Mutations in a nanobody designed against an AMP-binding enzyme

The target was an AMP-binding enzyme from Microbacteriaceae, possibly a single domain of it: MGGELVAPVEVELVLSGGPGVSQAFVAGIPDDRYGEVGWAWIVANEDAVIDERELLAHARTHLAPFKVPRGITVLTAEELPMTTTGKIQKYLLVQRITG

The starting nanobody, numbered sequentially like the target rather than by an antibody scheme: QVQLQESGGGLVQAGGSLRLSCAASGSLSSFKTVGWYRQAPGKEREFVAGITSGGDTNYADSVKGRFTISRDNAKNTVYLQMNSLKPEDTAVYYCAVSRYYIVGPGFRLSGAYFYWGQGTQVTVSS

This is the structural model for those sequences.
């Protein structure tokens, strides 16, 4: 279905343009009914507060409905699971949701 | 540490109404999403209704039009108004909270919720 046929980069670029967003990371969460549910992890600009409703509204004006994330997690940069070379480990972010 | 306490359950006849409450001992303002789930004997826990801090709501198809979720941040409480109750609604009802902002199908992802209440029994007799 939708999200796994679309490279996360498209969604990440749109979200990165949203109010107060420094970084955006997107991945699918497995779901028995929909196959995957798109999820976004957001790091805010210094001193910015993310309004998730506003960010989702921004996404809806730029993305087809099936590409819009179904959940948003706001993190600090220190909470991002990175390799020693600075690469994001998205599977760890997904694990935090799937448990 | 957040403790959640459900209340308002009980025995009611089919067609009747109950209002469940979920009170938090910590601040609900740090939680972006609250969900209600239920579990009947021998069944898996299933999503009922959810509400975000921004007022977005979602309902399971089986309760849509009959149940209304609402949130009172000043009282640190979320309510589930249950009207037109049916025997099929008999279950233990749990509230749960998340720091994640969740919409649409995401509300069903039970792993996204950090704290769960003890549950309150709702029994609907025919």

All structures and outcomes below were computed, and no binding was measured.

Trial 1. The binder's CDR3 received Y101G and G106Y, and the variant ranked far worse than the baseline, here the starting design. It could not be placed on the target with confidence. Y101 had rested against the target's helical E52, R53 and L56, with a main-chain hydrogen bond to the strand residue I72, while G106 only grazed the target's R70. Losing the ring or crowding R70 could each have been responsible.

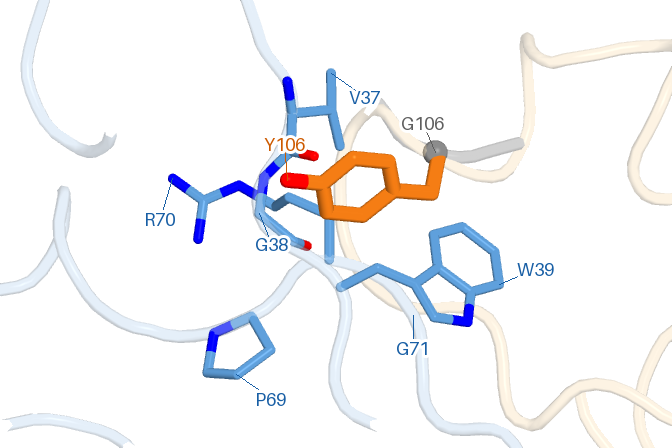
G106Y, with the variant laid onto the earlier pose near target V37, W39 and R70; in close-ups the old side chain is gray, the new one orange and the target's residues blue. Throughout, dashed lines are the polar contacts of just the one model drawn; some don't hold up in repeat predictions, and the text doesn't count them.

Trial 2. G106F and A112N, both in CDR3, left the design far inferior by the score. G106 had lain at the edge of the target's R70, and A112 had brushed its W39 and I97. No reliable pose emerged. A bulky ring may not fit in place of glycine, and a polar amide may suit that nonpolar patch poorly, but the two effects were not separated.

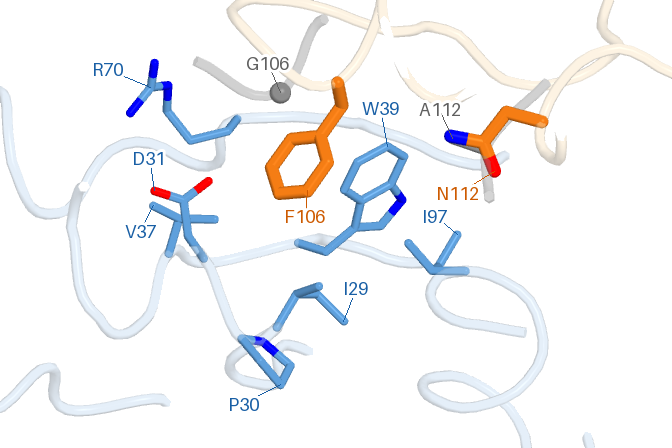
G106F and A112N, with target residues including W39, R70 and I97.

Trial 3. With D56S in CDR2 and V103S in CDR3, the design ranked far worse and its position on the target became uncertain. The binder's D56 had made only marginal contact with the target's R53. V103 had leaned on the target's L56 and R70, bonding to R70 backbone to backbone. The serines removed both a negative charge and a nonpolar contact, and this trial could not apportion the loss.

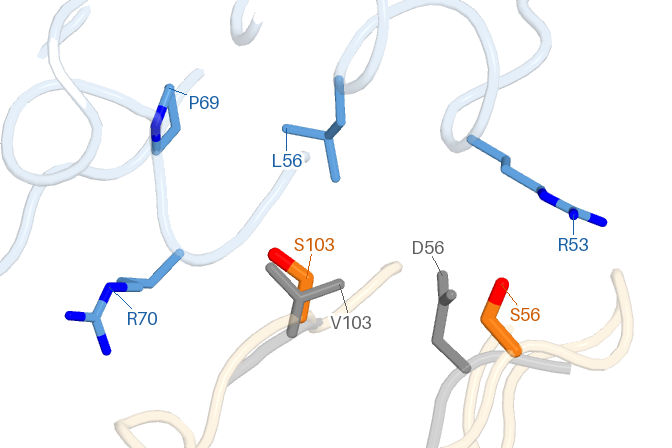
V103S and D56S, with target R53, L56, P69 and R70.

Trial 4. Y101K alone ranked far worse than the baseline. The tyrosine's packing against target E52, R53 and L56 gave way to a model with no dependable pose. Lysine could in principle pair with E52, but it also brings a positive charge near R53, and its flexible chain is probably a poor substitute for a broad ring against a helix.

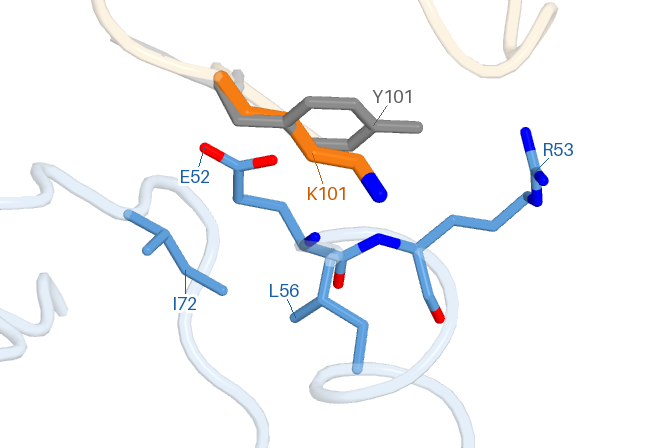
Y101K, with the variant laid onto the earlier pose beside target E52, R53, L56 and I72.

Trial 5. Y101N was also far inferior by the score, and again no binding mode was resolved. Asparagine is neutral, so an unwanted charge could not account for both this result and the last. Either replacement could still offer its backbone to the target's I72. The likelier common cause was loss of the tyrosine side chain that covered target E52, R53 and L56.

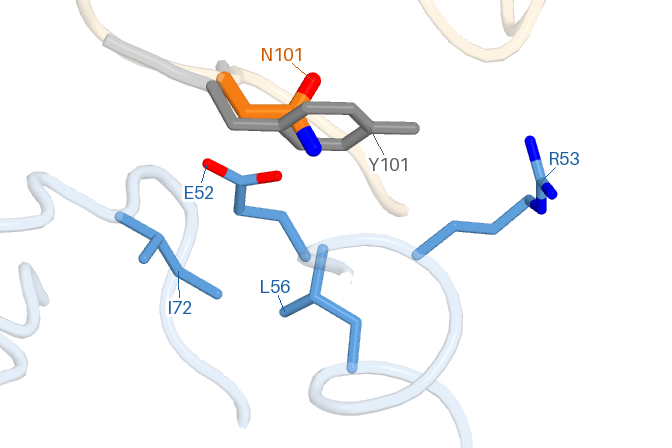
Y101N, with the variant laid onto the earlier pose beside target E52, R53, L56 and I72.

Trial 6. On its own, D56S ranked far worse, with no trustworthy placement. The aspartate's slight contact with the target's R53 did not explain so large an effect, although attraction between their opposite charges may have helped hold CDR2 in position. Since this mutation was enough by itself, trial 3 could not be read as evidence against V103S.

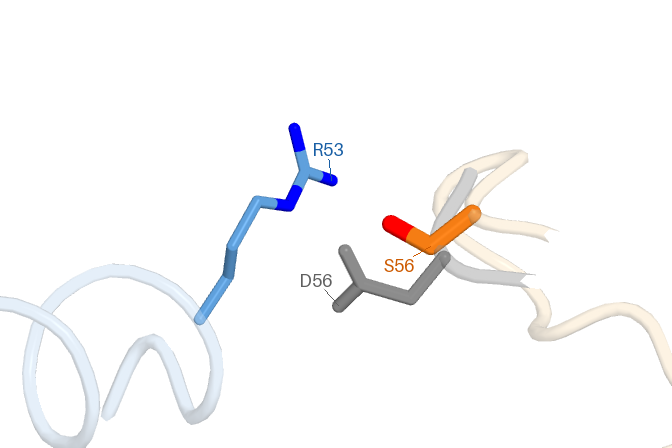
D56S, with target R53.

Trial 7. Combining Y100L with Y101N gave a design that ranked far worse. The binder's Y100 had lain against the target's strand residues W39 and T73 and its helical I97, while Y101 faced the helix bearing E52, R53 and L56. With both rings gone, the complex was not modelled with confidence. Y101N had already had this effect alone, so tolerance for leucine at position 100 remained unknown.

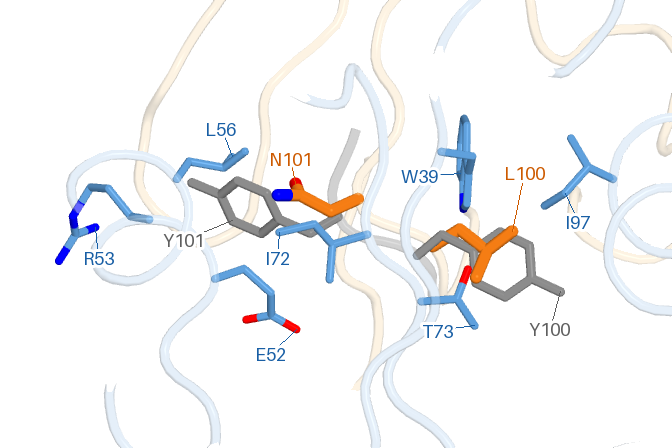
Y101N and Y100L, with the variant laid onto the earlier pose near target W39, E52, R53, L56, I72, T73 and I97.

Trial 8. The pairing of S53G in CDR2 with Y101P was far inferior by the score and produced no reliable pose. The binder's S53 had no persistent target contact. Proline at 101 removed the aromatic ring and also the backbone NH, which could disrupt pairing with the target's I72. That made Y101P the likelier cause, though it was not isolated.

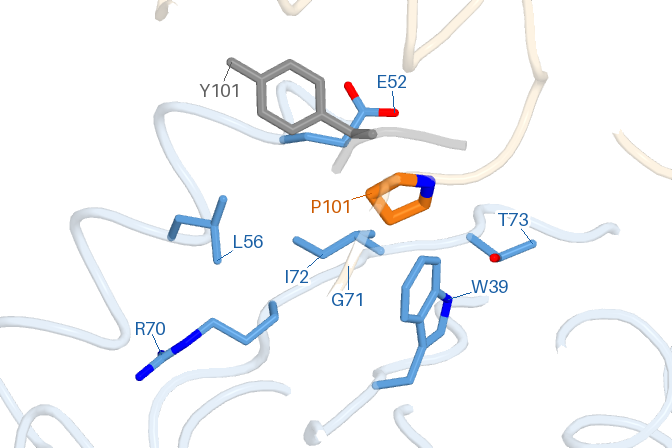
Y101P, with the variant laid onto the earlier pose near target E52, L56, G71 and I72.

Trial 9. K32R in CDR1 and R108Y in CDR3 together ranked better. R32 kept the salt bridge that lysine had made to the target's E52, without the accompanying packing. R108 had formed a salt bridge with the target's D31 and packed against R33 and Y34 in the same loop, but this put its positive charge close to that of R33. Y108 gave up the salt bridge and lay against R33. A neutral ring may suit this loop by supplying contact without repulsion, though neither mutation was tested alone here. Both entered the baseline.

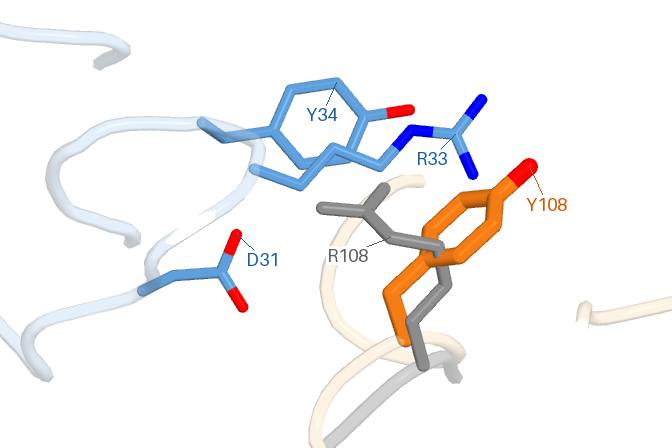
R108Y, with target D31, R33 and Y34.

Trial 10. D56S with the reversion Y108R ranked far worse than the new baseline and had no well-defined pose. In that baseline, the binder's D56 formed a salt bridge with the target's R53, and Y108 rested on the target's R33. Serine could not make that bridge, and arginine may have restored the repulsion with R33. Given trial 6, D56S could have accounted for the whole drop.

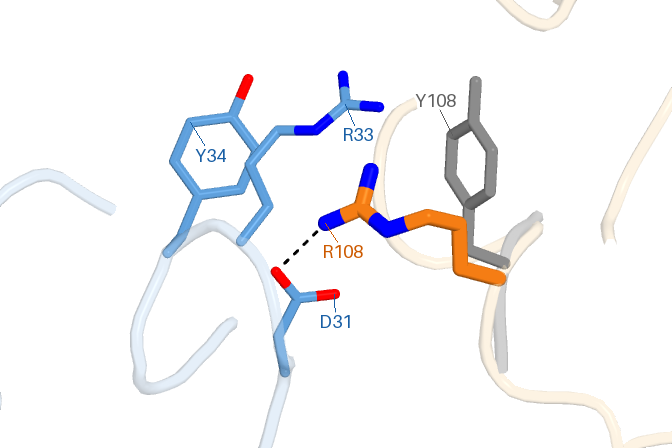
Y108R, with target D31, R33 and Y34.

Trial 11. F114D, near the end of CDR3, was superior by the score and was carried forward. Neither residue made steady contact with the target, so the contacts did not explain the gain. An indirect effect on the shape of the loop or the binder's overall charge was possible.

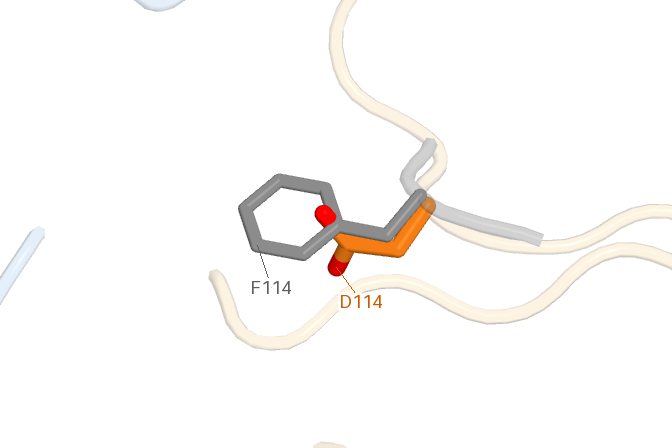
F114D, with no target residue close enough to be drawn.

Trial 12. The design carrying Y101R and G106S ranked far worse. Y101 had still held its place against target E52, R53, L56 and I72, and G106 had lightly touched target V37 and R70. The variant could not be positioned with confidence. This was consistent with a need for the tyrosine ring, although the serine may have contributed.

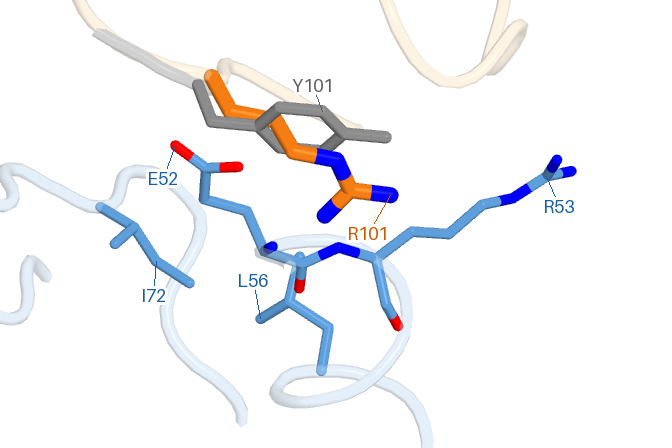
Y101R, with the variant laid onto the earlier pose beside target E52, R53, L56 and I72.

Trial 13. P105F and G111W, both in CDR3, ranked about the same as the baseline. F105 retained proline's contacts with the target's Y34 and R70 and added V37. Where G111 had only skimmed the target's I97, W111 packed against I29, W39 and I97 and hydrogen-bonded to D31. Elsewhere, the binder's L109 reached target Y34, but I102 left target W39 and Y108 lost its packing on target R33 and Y34. The large rings appeared to exchange one set of contacts for another, and neither was kept.

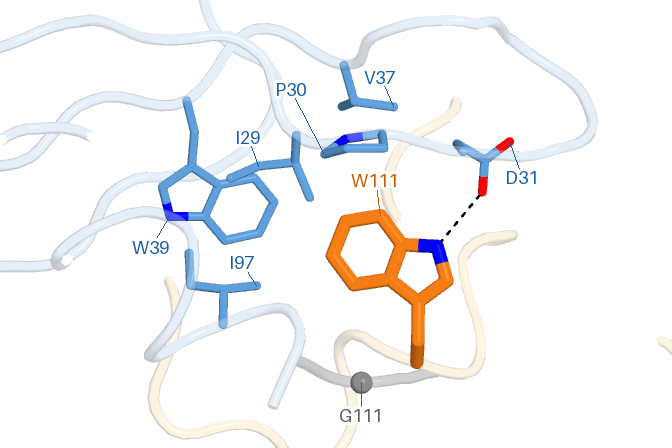
G111W, with target I29, P30, D31, V37, W39 and I97.

Trial 14. Y101P with P105Y was far inferior by the score, yielding no dependable model of the complex. The binder's P105 had sat against the target's loop residues Y34 and R70. An aromatic ring at 105 had been accommodated in trial 13, so suspicion fell mainly on the proline at 101, which could not reproduce tyrosine's packing on the target helix.

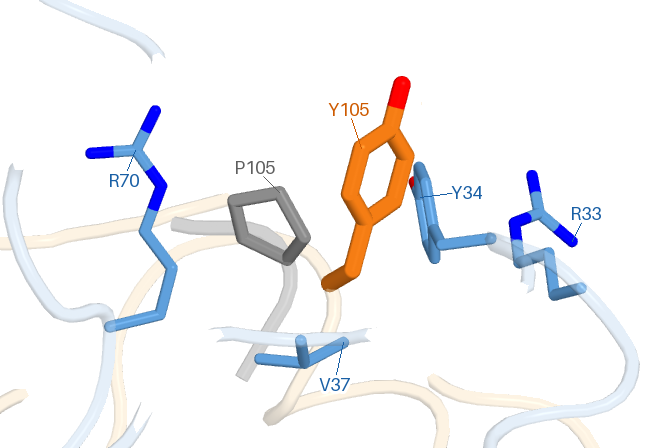
P105Y, with the variant laid onto the earlier pose near target R33, Y34, V37 and R70.

Trial 15. Together, R32N and Y101P ranked far worse, and the pose was again unresolved. Asparagine lacked the charge for the binder's R32 salt bridge to target E52, and proline removed the ring that packed on the same glutamate. Every replacement of Y101 so far had come with a large drop, so the cost of R32N itself could not be judged.

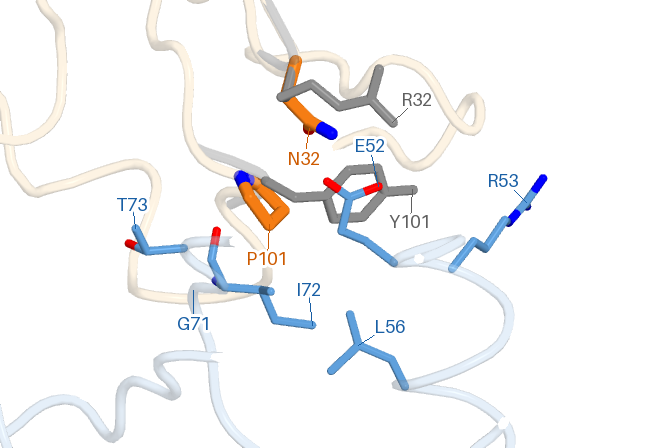
Y101P and R32N, with the variant laid onto the earlier pose near target E52, R53, L56 and I72.

Trial 16. The reversion R32K left the ranking essentially unchanged. Lysine preserved the salt bridge to the target's E52 and packed against it, while the binder's A112 gained contact with target W39. Either positive side chain seemed to serve, which suggested that R108Y had supplied most of the gain in trial 9. The baseline kept R32.

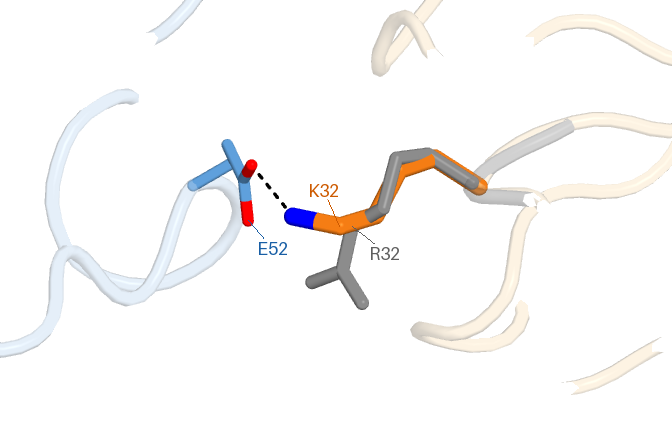
R32K, with target E52.

Trial 17. F107L in CDR3 ranked better and joined the baseline. In this comparison neither phenylalanine nor leucine touched the target consistently, leaving the gain unexplained by contacts. The smaller side chain may have let the loop settle more easily.

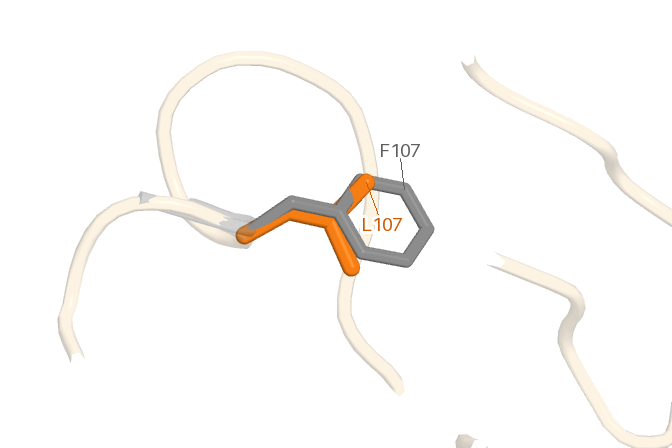
F107L, with no target residue close enough to be drawn.

Trial 18. V103G and A112V, both in CDR3, were together superior by the score and were retained. G103 lost valine's packing on the target's L56 and R70, but kept the main-chain bond to R70 and added a hydrogen bond from its backbone to R60. V112 lightly touched target I97, where alanine had brushed both W39 and I97. The binder's D56 gained a salt bridge to R60, while Y100 and Y101 hydrogen-bonded to the backbones of target R96 and R53, respectively. Packing was lost between binder Y100 and target T73, binder I102 and target W39, and binder P105 and target Y34. Glycine may have allowed the loop to reseat in favor of polar contacts, but the credit belonged to the pair.

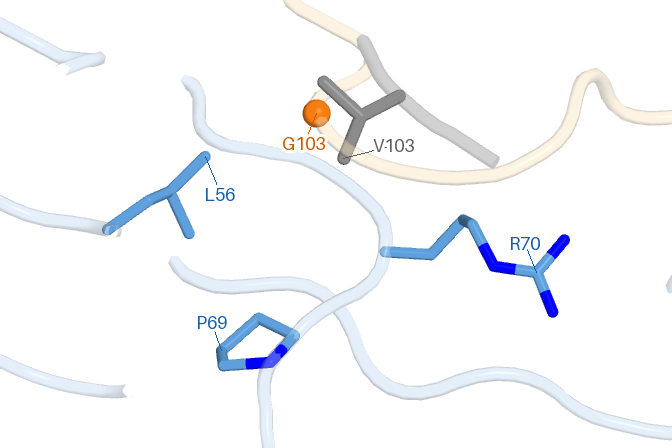
V103G, with target L56, P69 and R70.

The design from trial 18 was the best overall. It carried K32R, V103G, F107L, R108Y, A112V and F114D, ranked far better than the start, and had a confidently predicted interface.

Final sequence: QVQLQESGGGLVQAGGSLRLSCAASGSLSSFRTVGWYRQAPGKEREFVAGITSGGDTNYADSVKGRFTISRDNAKNTVYLQMNSLKPEDTAVYYCAVSRYYIGGPGLYLSGVYDYWGQGTQVTVSS

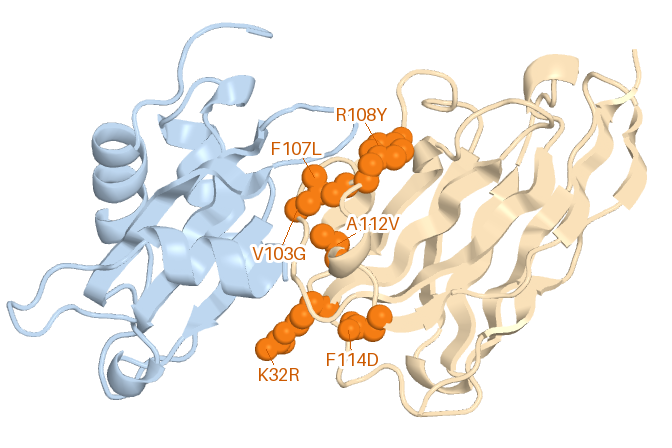
The whole final complex, with the target pale blue, the binder pale orange and the side chains that differ from the start as orange spheres.

Against this target, the predictions favored a CDR3 anchored by tyrosine at 101, packing on the target's E52 and L56 and pairing its backbone with I72. They also favored aspartate at binder position 56, which in the final model formed salt bridges to the target's R53 and R60, while the backbone of binder G54 bonded to R53. The binder's Y100 covered target W39 and I97, though it was never varied alone.

Binder residues 103 to 105 engaged the target's R70 largely through their backbones, and position 103 needed no side chain, at least alongside V112. Further along, the predictions favored leucine at 107, which in the final model packed against target D31, V37, W39 and R70. They also appeared to prefer a neutral aromatic residue at 108, against target R33 and Y34, with the backbones of binder residues 108 and 109 bonding to D31. Aspartate was preferred to phenylalanine at 114 despite making no steady contact. Lysine and arginine did equally well at binder position 32, whose salt bridge to E52 was not among the final model's contacts.

The predictions argued most strongly against replacing the binder's Y101 or exchanging its D56 for serine. More tentatively, they disfavored a positive charge beside the target's R33 and bulky rings at binder position 106, which were tried only alongside other mutations. Added bulk at 105 and 111 brought no net predicted benefit.